# Reshaping a nanobody against FAM72A

Our target was the protein FAM72A from a gastropod, possibly just one domain of it: MSKDELHPAFRKKIVYNLDCNACGMTLCRRGMRAFLLSDTKIKLFSTDIPEFGAVEVVPQMFLVEKCACKQQDVACLGCGNVVGYHVALPCRKCLVSCNNGHLWMFESQSVSSIERFDSDDEGFLVWGNLKSVEDDSVFYIEECIR

The site was made mostly of loops, offering exposed backbone and hydrophobic side chains, with a few charges nearby. We started from this nanobody: QVQLQESGGGLVQAGGSLRLSCTTSGRTSNIIHLSWFRQAPGEEREFVGAINLDTDKTYYADSVKGRFTISRDNAKNTFYLQMNSLKTEDTAVYYCAAIARDPYDSYIVHLYWGQGTQVTVSS

The predicted pose of the binder on its target:
Amino acid sequence: MSKDELHPAFRKKIVYNLDCNACGMTLCRRGMRAFLLSDTKIKLFSTDIPEFGAVEVVPQMFLVEKCACKQQDVACLGCGNVVGYHVALPCRKCLVSCNNGHLWMFESQSVSSIERFDSDDEGFLVWGNLKSVEDDSVFYIEECIR
Amino acid sequence: QVQLQESGGGLVQAGGSLRLSCTTSGRTSNIIHLSWFRQAPGEEREFVGAINLDTDKTYYADSVKGRFTISRDNAKNTFYLQMNSLKTEDTAVYYCAAIARDPYDSYIVHLYWGQGTQVTVSS
Repeated sequence: MSKDELHPAFRKKIVYNLDCNACGMTLCRRGMRAFLLSDTKIKLFSTDIPEFGAVEVVPQMFLVEKCACKQQDVACLGCGNVVGYHVALPCRKCLVSCNNGHLWMFESQSVSSIERFDSDDEGFLVWGNLKSVEDDSVFYIEECIR
Repeated sequence: QVQLQESGGGLVQAGGSLRLSCTTSGRTSNIIHLSWFRQAPGEEREFVGAINLDTDKTYYADSVKGRFTISRDNAKNTFYLQMNSLKTEDTAVYYCAAIARDPYDSYIVHLYWGQGTQVTVSS
């Protein structure tokens, strides 16, 4: 499944702002409520893109015991606490599973979540209405003279 | 670019009080988070407290809760740490830090540090 095609089951999910519980640093503005695939009792927030520069990936990789995924801890740069993980090398089984395709996870006890409002609607912003990462960013492209 | 300058450090007796100031300058409108850290000799730099500028919520390390208070004066671009009931273990160089959004890519933030100010608590 491409990153630009969100499975219909996820399009109605609310988009969350996620702040670090310990220091209040904004870690992500594109959070989705999720759970750990290997243990659905463990609740998480997932995202396609965190606030780069606000999080640091700890370079040591760990193999996930119940599957062949390799992951890295993610720390908040505002205070240094570990707040989640990044799936650096997803295994084949996890790649073909029906999921939202997100590789960045925040532990629900490590973050505070706030629903984002949709500026074009009188309700909460949902993933189906969320612009892609490229559309959300301001890019200045030097034009080639040709 | 954001510049930070701490002031207000000094020598104080245990049980006393001190107020640190951090003056911000440059592109201050992009700042989203302001914090204090400290570093004692031979120790790693440790988080003290912070304020989220979007929510105005303050956060404190457990070691300073109830004794230290963060406030700010937006008209003066100044961020304060009021330290009460000081202990000898509070002796450190105190640093202010700012996190600001990149003006061209809002998914990028930058961390800026002040030069530090010494606080010495004598018994």

I'll number each chain sequentially, without an antibody scheme. At the outset, the binder's CDR1 and CDR2 loops met the target around Cys23 to Met25, while CDR3 reached Met25, Arg29 and the stretch from Glu51 to Ala54. Every structure and outcome I describe is a model's prediction, plausible but never checked by experiment.

## 1. Ser106→Asn

Predicted affinity after Ser106→Asn stood above that of the starting design. In CDR3, serine had hydrogen-bonded to target Arg29 through both backbone and side chain. Asparagine kept only the backbone bond, so these contacts don't explain the gain. Asn106 was carried forward.

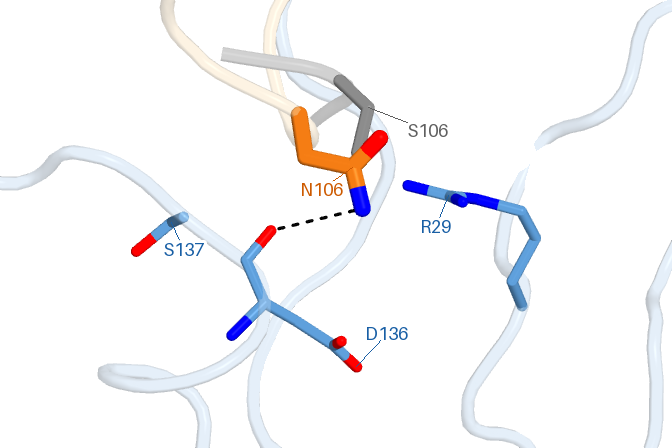
Ser106→Asn beside target Arg29, Asp136 and Ser137, with the old side chain gray, the new one orange and the target's residues blue. Here and below, any dashes link polar atoms that lie close in one sampled model; some don't hold up in repeat predictions, and the text doesn't count them.

## 2. Tyr107→Gly

The binder was next changed by Tyr107→Gly, and what followed was a large impairment of predicted binding. This CDR3 tyrosine had rested against target Arg30, Ile49, Val133 and Asp136, hydrogen-bonding to Asp136 and pairing backbones with Phe52. Glycine only grazed Glu51 and Phe52, and apparently nothing compensated for the missing ring.

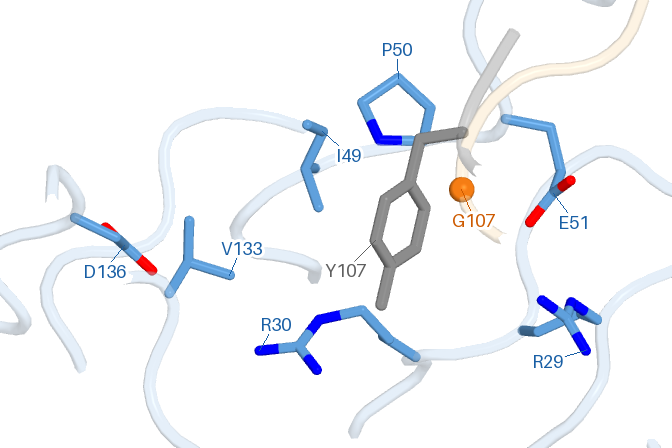
Tyr107→Gly near target Arg30, Ile49, Val133 and Asp136.

## 3. Tyr107→Val/Ile108→Leu

As a variant of the best design so far, Tyr107→Val/Ile108→Leu was a weaker binder in the model. Valine retained target Ile49 and the backbone bond to Phe52, but lost tyrosine's other partners. Leucine leaned more fully on Phe52, perhaps too little to make up the difference, although we can't separate the two effects.

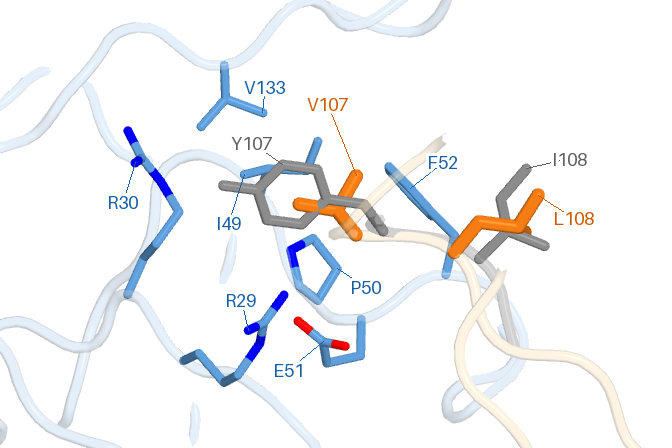
Tyr107→Val/Ile108→Leu near target Arg30, Ile49, Phe52 and Val133.

## 4. Arg101→Asn

The Arg101→Asn variant was one to drop, predicted to bind worse. The CDR3 arginine had formed a salt bridge with target Glu51, despite lying against positively charged Arg29. Asparagine hydrogen-bonded to Arg29 instead, while binder Asn106 lost its own bond there. The salt bridge probably mattered more than the repulsion.

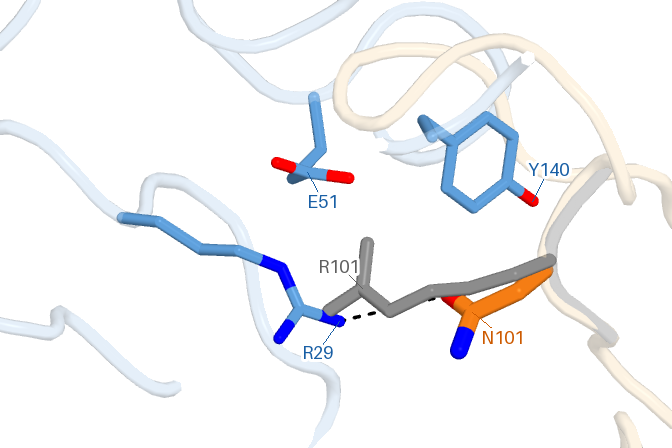
Arg101→Asn with target Arg29, Glu51 and Tyr140.

## 5. Ile32→His

When Ile32→His was applied to CDR1, computed binding went down. Isoleucine had made hydrophobic contact with target Met25, whereas the more polar histidine scarcely reached Thr26. Binder Arg101 also lost its salt bridge, and a new contact between framework Phe37 and target Gly78 seemingly fell short of repaying these losses.

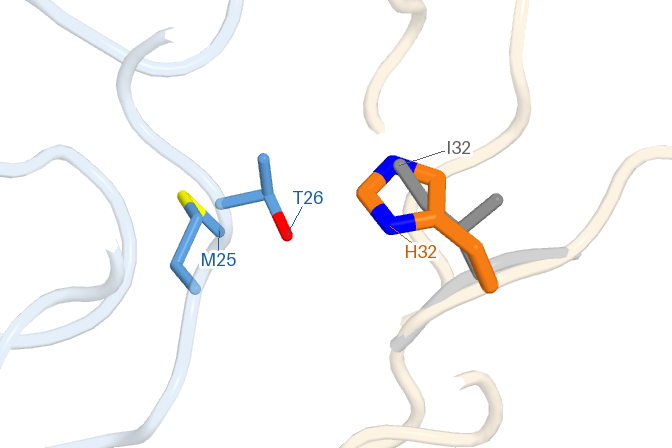
Ile32→His beside target Met25 and Thr26.

## 6. Ala50→Ile/Tyr59→Ile

Modelled affinity after Ala50→Ile/Tyr59→Ile stood far below that of the best design so far. In CDR2, alanine had touched target Cys23, and tyrosine had covered Asn21 through Gly24. The variant couldn't be placed reliably on the target, so crowding at the alanine's position and loss of the flat ring are only possible explanations.

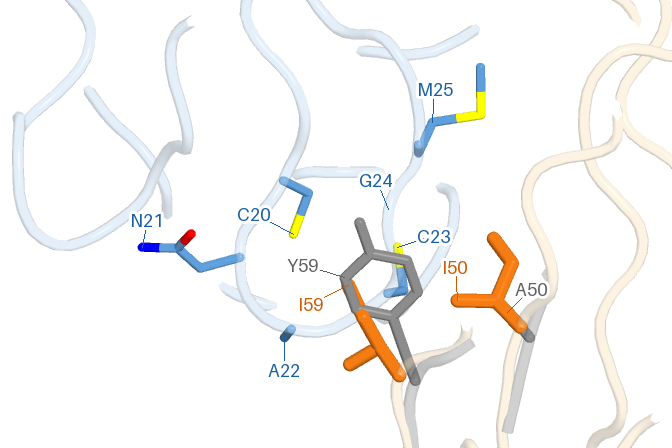
Ala50→Ile/Tyr59→Ile, laid onto the earlier pose, with target Cys20 through Met25.

## 7. Ile32→Tyr/Ile99→Leu

The binder then received Ile32→Tyr/Ile99→Leu, and predicted binding suffered badly. Leucine, in CDR3, stayed against target Met25, but tyrosine lay against Thr26 instead. Binder Arg101 again lost its bridge to target Glu51. The echo of histidine suggests that a ring fitted poorly here, though leucine may have contributed.

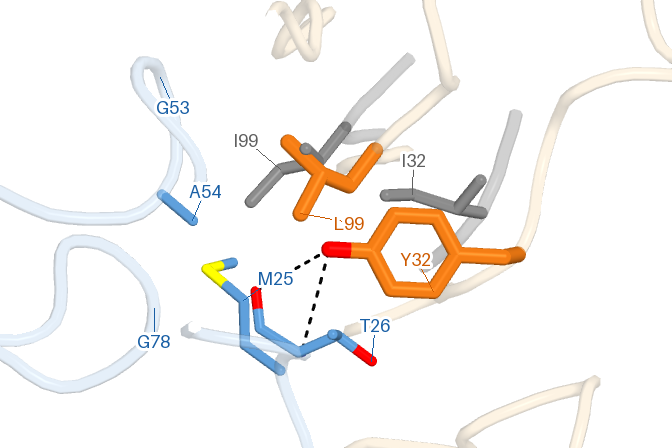
Ile32→Tyr/Ile99→Leu near target Met25, Thr26 and Gly53.

## 8. Tyr107→Gly/Ile108→Arg

As a variant of the best design so far, Tyr107→Gly/Ile108→Arg was a stronger predicted binder. Arginine settled against target Phe52, which isoleucine had only brushed, and the pose shifted. Binder His33, Ile99 and Tyr104 gained packing with target Cys23, Leu77 and Cys144, respectively, while tyrosine's interactions and contacts with target Arg29 were given up.

Remember that glycine alone had fared badly, so arginine made the difference in this pairing, perhaps because its flat, charged end suits an aromatic ring. Both substitutions were carried forward.

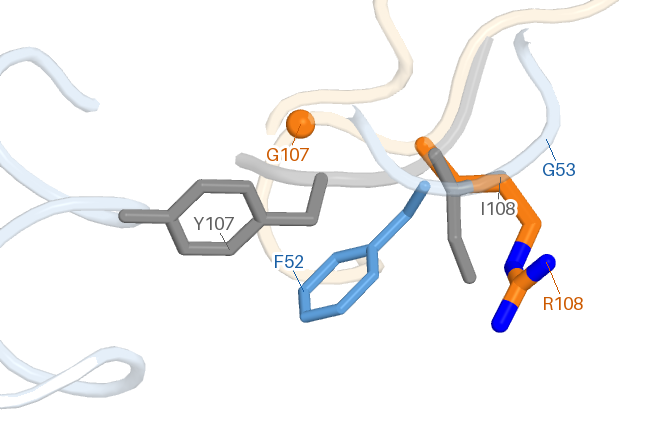
Tyr107→Gly/Ile108→Arg at target Phe52 and Gly53, with the old binder laid onto the new pose.

## 9. Arg108→Met/Leu111→Tyr

The Arg108→Met/Leu111→Tyr variant was dropped, with far worse computed binding. Methionine hardly met target Phe52, while tyrosine, later in CDR3, replaced packing against target Leu77 with a hydrogen bond to its backbone. The pose moved, and binder Ile99, Tyr104 and Asn106 lost contacts. Removing arginine plausibly unsettled the loop, but neither substitution was tested alone.

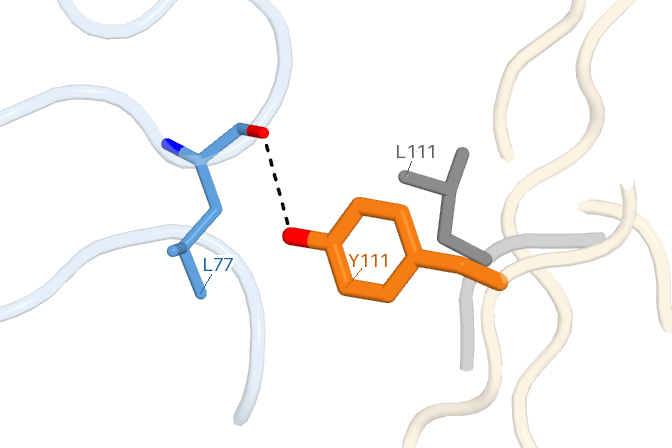
Leu111→Tyr at target Leu77, with the old binder laid onto the new pose.

## 10. Leu111→Arg

When Leu111→Arg was applied, predicted binding stayed about flat. Arginine preserved the contact with target Leu77 and added a hydrogen bond to its backbone. The cost of restraining a flexible, charged side chain may have cancelled that benefit. Leucine stayed.

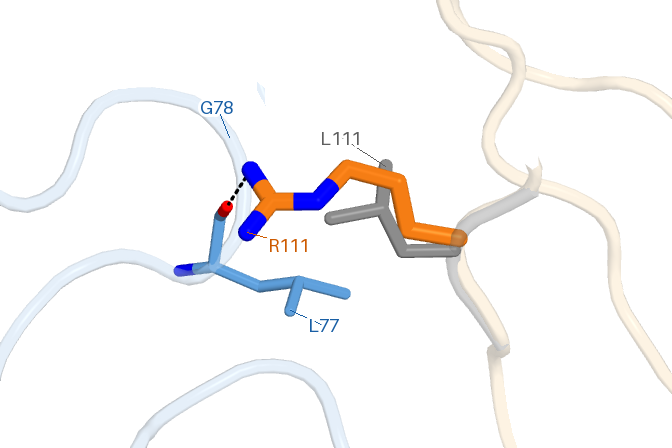
Leu111→Arg beside target Leu77 and Gly78.

## 11. Val109→Leu

Expected affinity after Val109→Leu stood roughly level with that of the best design so far. Both residues nestled against target Met25, Gly53 and Ala54 and paired backbones with Phe52. This CDR3 position seemed to tolerate an extra carbon without profiting from it, and valine remained.

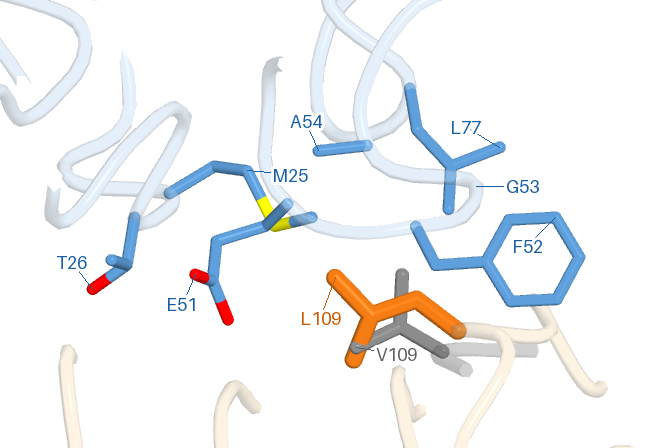
Val109→Leu among target Met25, Phe52, Gly53 and Ala54.

## 12. Gly107→Arg

The binder was changed by Gly107→Arg, and a severe impairment of modelled binding followed. Where glycine had made little contact, arginine bonded to the backbone of target Phe52 and reached Val133. However, binder Ala50, Ile99 and Tyr104 lost target Cys23, Leu77 and Cys144, respectively. The shifted pose may have depended on glycine's small size or flexibility.

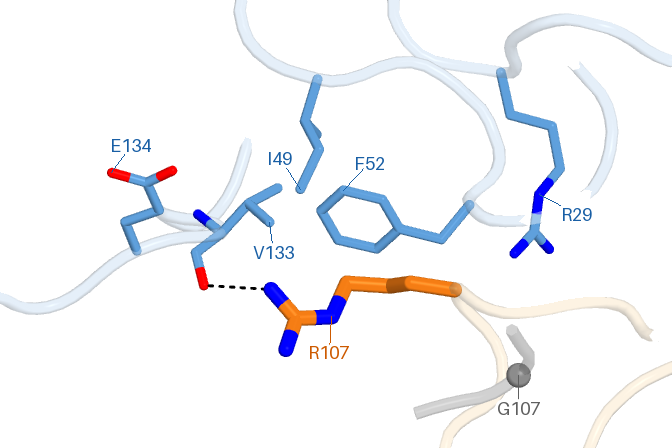
Gly107→Arg near target Phe52 and Val133, with the old binder laid onto the new pose.

## 13. Ile99→Ser/Val109→Met

Compared with the best design so far, Ile99→Ser/Val109→Met was a weaker predicted binder. Serine kept target Met25 but lost Leu77, and methionine lost Met25 and the backbone bond to Phe52. Thinner hydrophobic packing probably outweighed new contacts from binder His33 and Asn52, though either substitution could have been responsible.

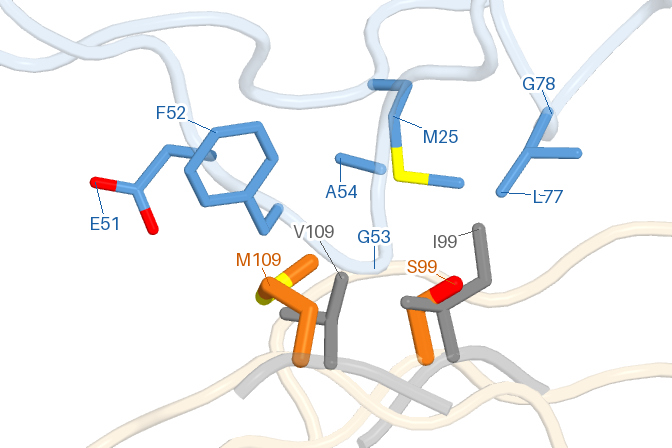
Ile99→Ser/Val109→Met with target Met25, Phe52 and Leu77.

## 14. Thr55→Arg

The Thr55→Arg variant was a keeper, predicted to bind better. From CDR2, threonine had only just reached target Asp19. Arginine formed a salt bridge with it and lay against Ile114, so both charge and length probably helped. Binder Asn52 also gained a hydrogen bond to target Thr26, and binder Pro103 met target Cys144.

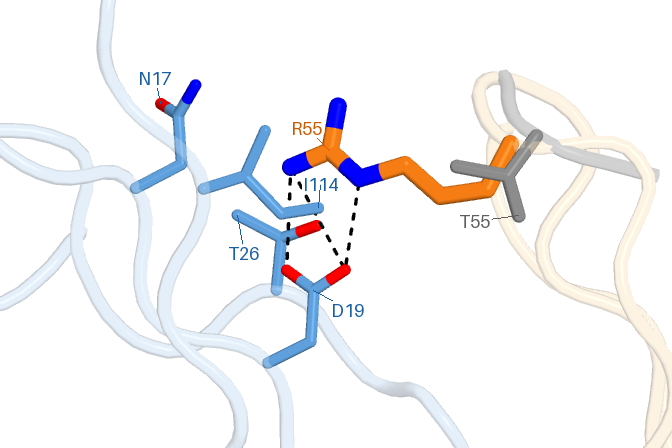
Thr55→Arg with target Asn17, Asp19, Thr26 and Ile114.

## 15. Arg101→Trp

When Arg101→Trp was applied, computed binding fell steeply. Arginine had bridged to target Glu51 and both touched and hydrogen-bonded to Tyr140. Tryptophan met Phe139 instead, and the pose shifted, costing contacts with target Cys23, Leu77 and Cys144. As with asparagine, a neutral residue seemed a poor replacement opposite the glutamate.

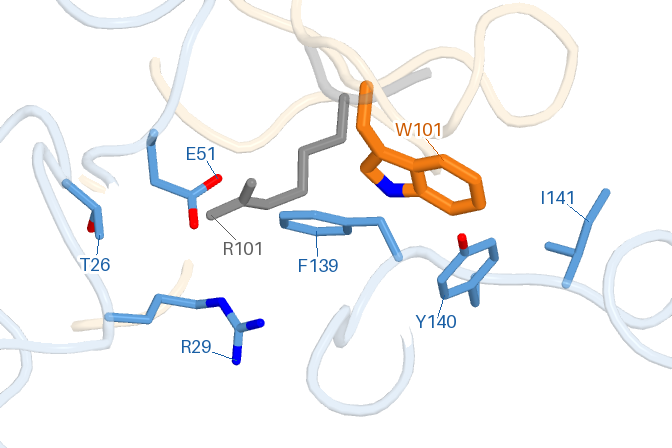
Arg101→Trp near target Glu51, Phe139 and Tyr140.

## 16. Ile99→Leu

Predicted affinity after Ile99→Leu stood below that of the best design so far. Isoleucine had spanned target Met25 and Leu77, but leucine reached only Met25. Binder Leu111 also lost Leu77, and binder Arg101 its hydrogen bond to target Tyr140. Since the two side chains are isomers, the position of the branch probably mattered.

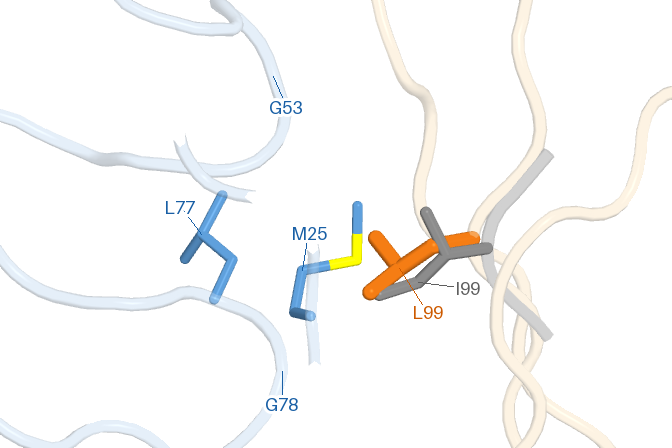
Ile99→Leu beside target Met25 and Leu77.

## 17. Arg55→Lys/Gly107→Gln

The binder was changed by Arg55→Lys/Gly107→Gln, and predicted binding was greatly impaired. Lysine preserved the interactions with target Asp19 and Ile114. Glutamine paired backbones with target Phe52, but binder Asn52, Ile99 and Arg101 lost contacts. The resemblance to Gly107→Arg makes me suspect glutamine, although this design didn't isolate it.

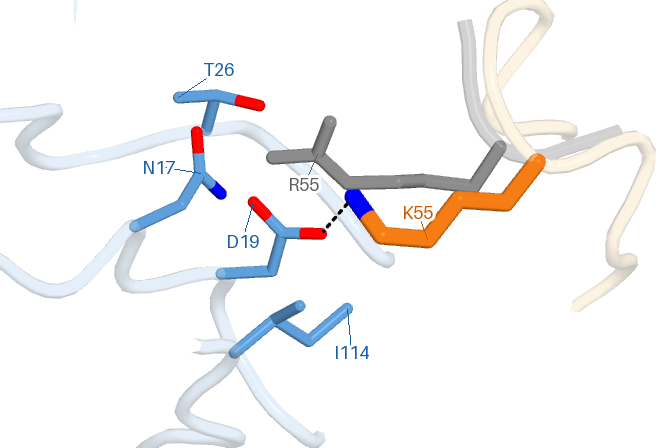
Arg55→Lys with target Asn17, Asp19, Thr26 and Ile114.

## What this target wants from a binder

The best overall was design 14, carrying Thr55→Arg/Ser106→Asn/Tyr107→Gly/Ile108→Arg. It was predicted to bind far better than the start, with a confidently modelled interface.

Here is its sequence: QVQLQESGGGLVQAGGSLRLSCTTSGRTSNIIHLSWFRQAPGEEREFVGAINLDRDKTYYADSVKGRFTISRDNAKNTFYLQMNSLKTEDTAVYYCAAIARDPYDNGRVHLYWGQGTQVTVSS

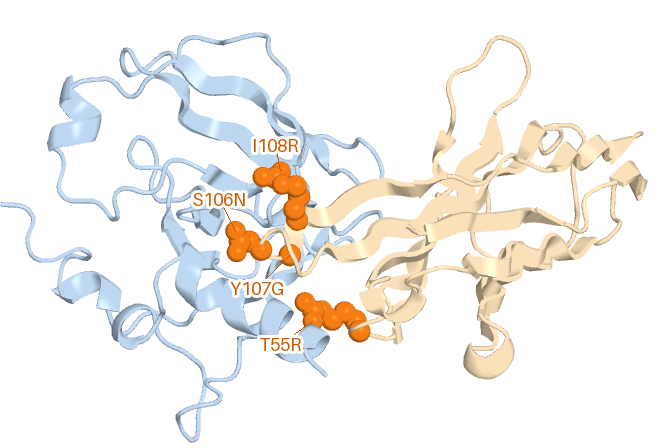
The whole final complex, with the target pale blue, the binder pale orange and side chains that differ from the start as orange spheres.

The predictions favored a hydrophobic core, with binder Ile99, Val109 and Leu111 covering target Met25, Gly53, Ala54 and Leu77. Isoleucine was preferred at 99, whereas 109 tolerated leucine and 111 arginine. Alongside, binder Phe47 and Tyr59 laid aromatic rings against target Cys23, while binder His33 and Asn52 hydrogen-bonded to that loop's backbone.

They also favored arginine at three binder positions: 55 opposite target Asp19, 101 opposite Glu51, and 108 against Phe52. Asparagine beat serine at binder position 106, and glycine at 107 paid off only together with Arg108.

They disfavored neutral replacements for binder Arg101, rings at 32, paired isoleucines at 50 and 59, and long side chains at 107 once Arg108 was present. Across these designs, a new local contact often failed to improve predicted binding when others were lost elsewhere.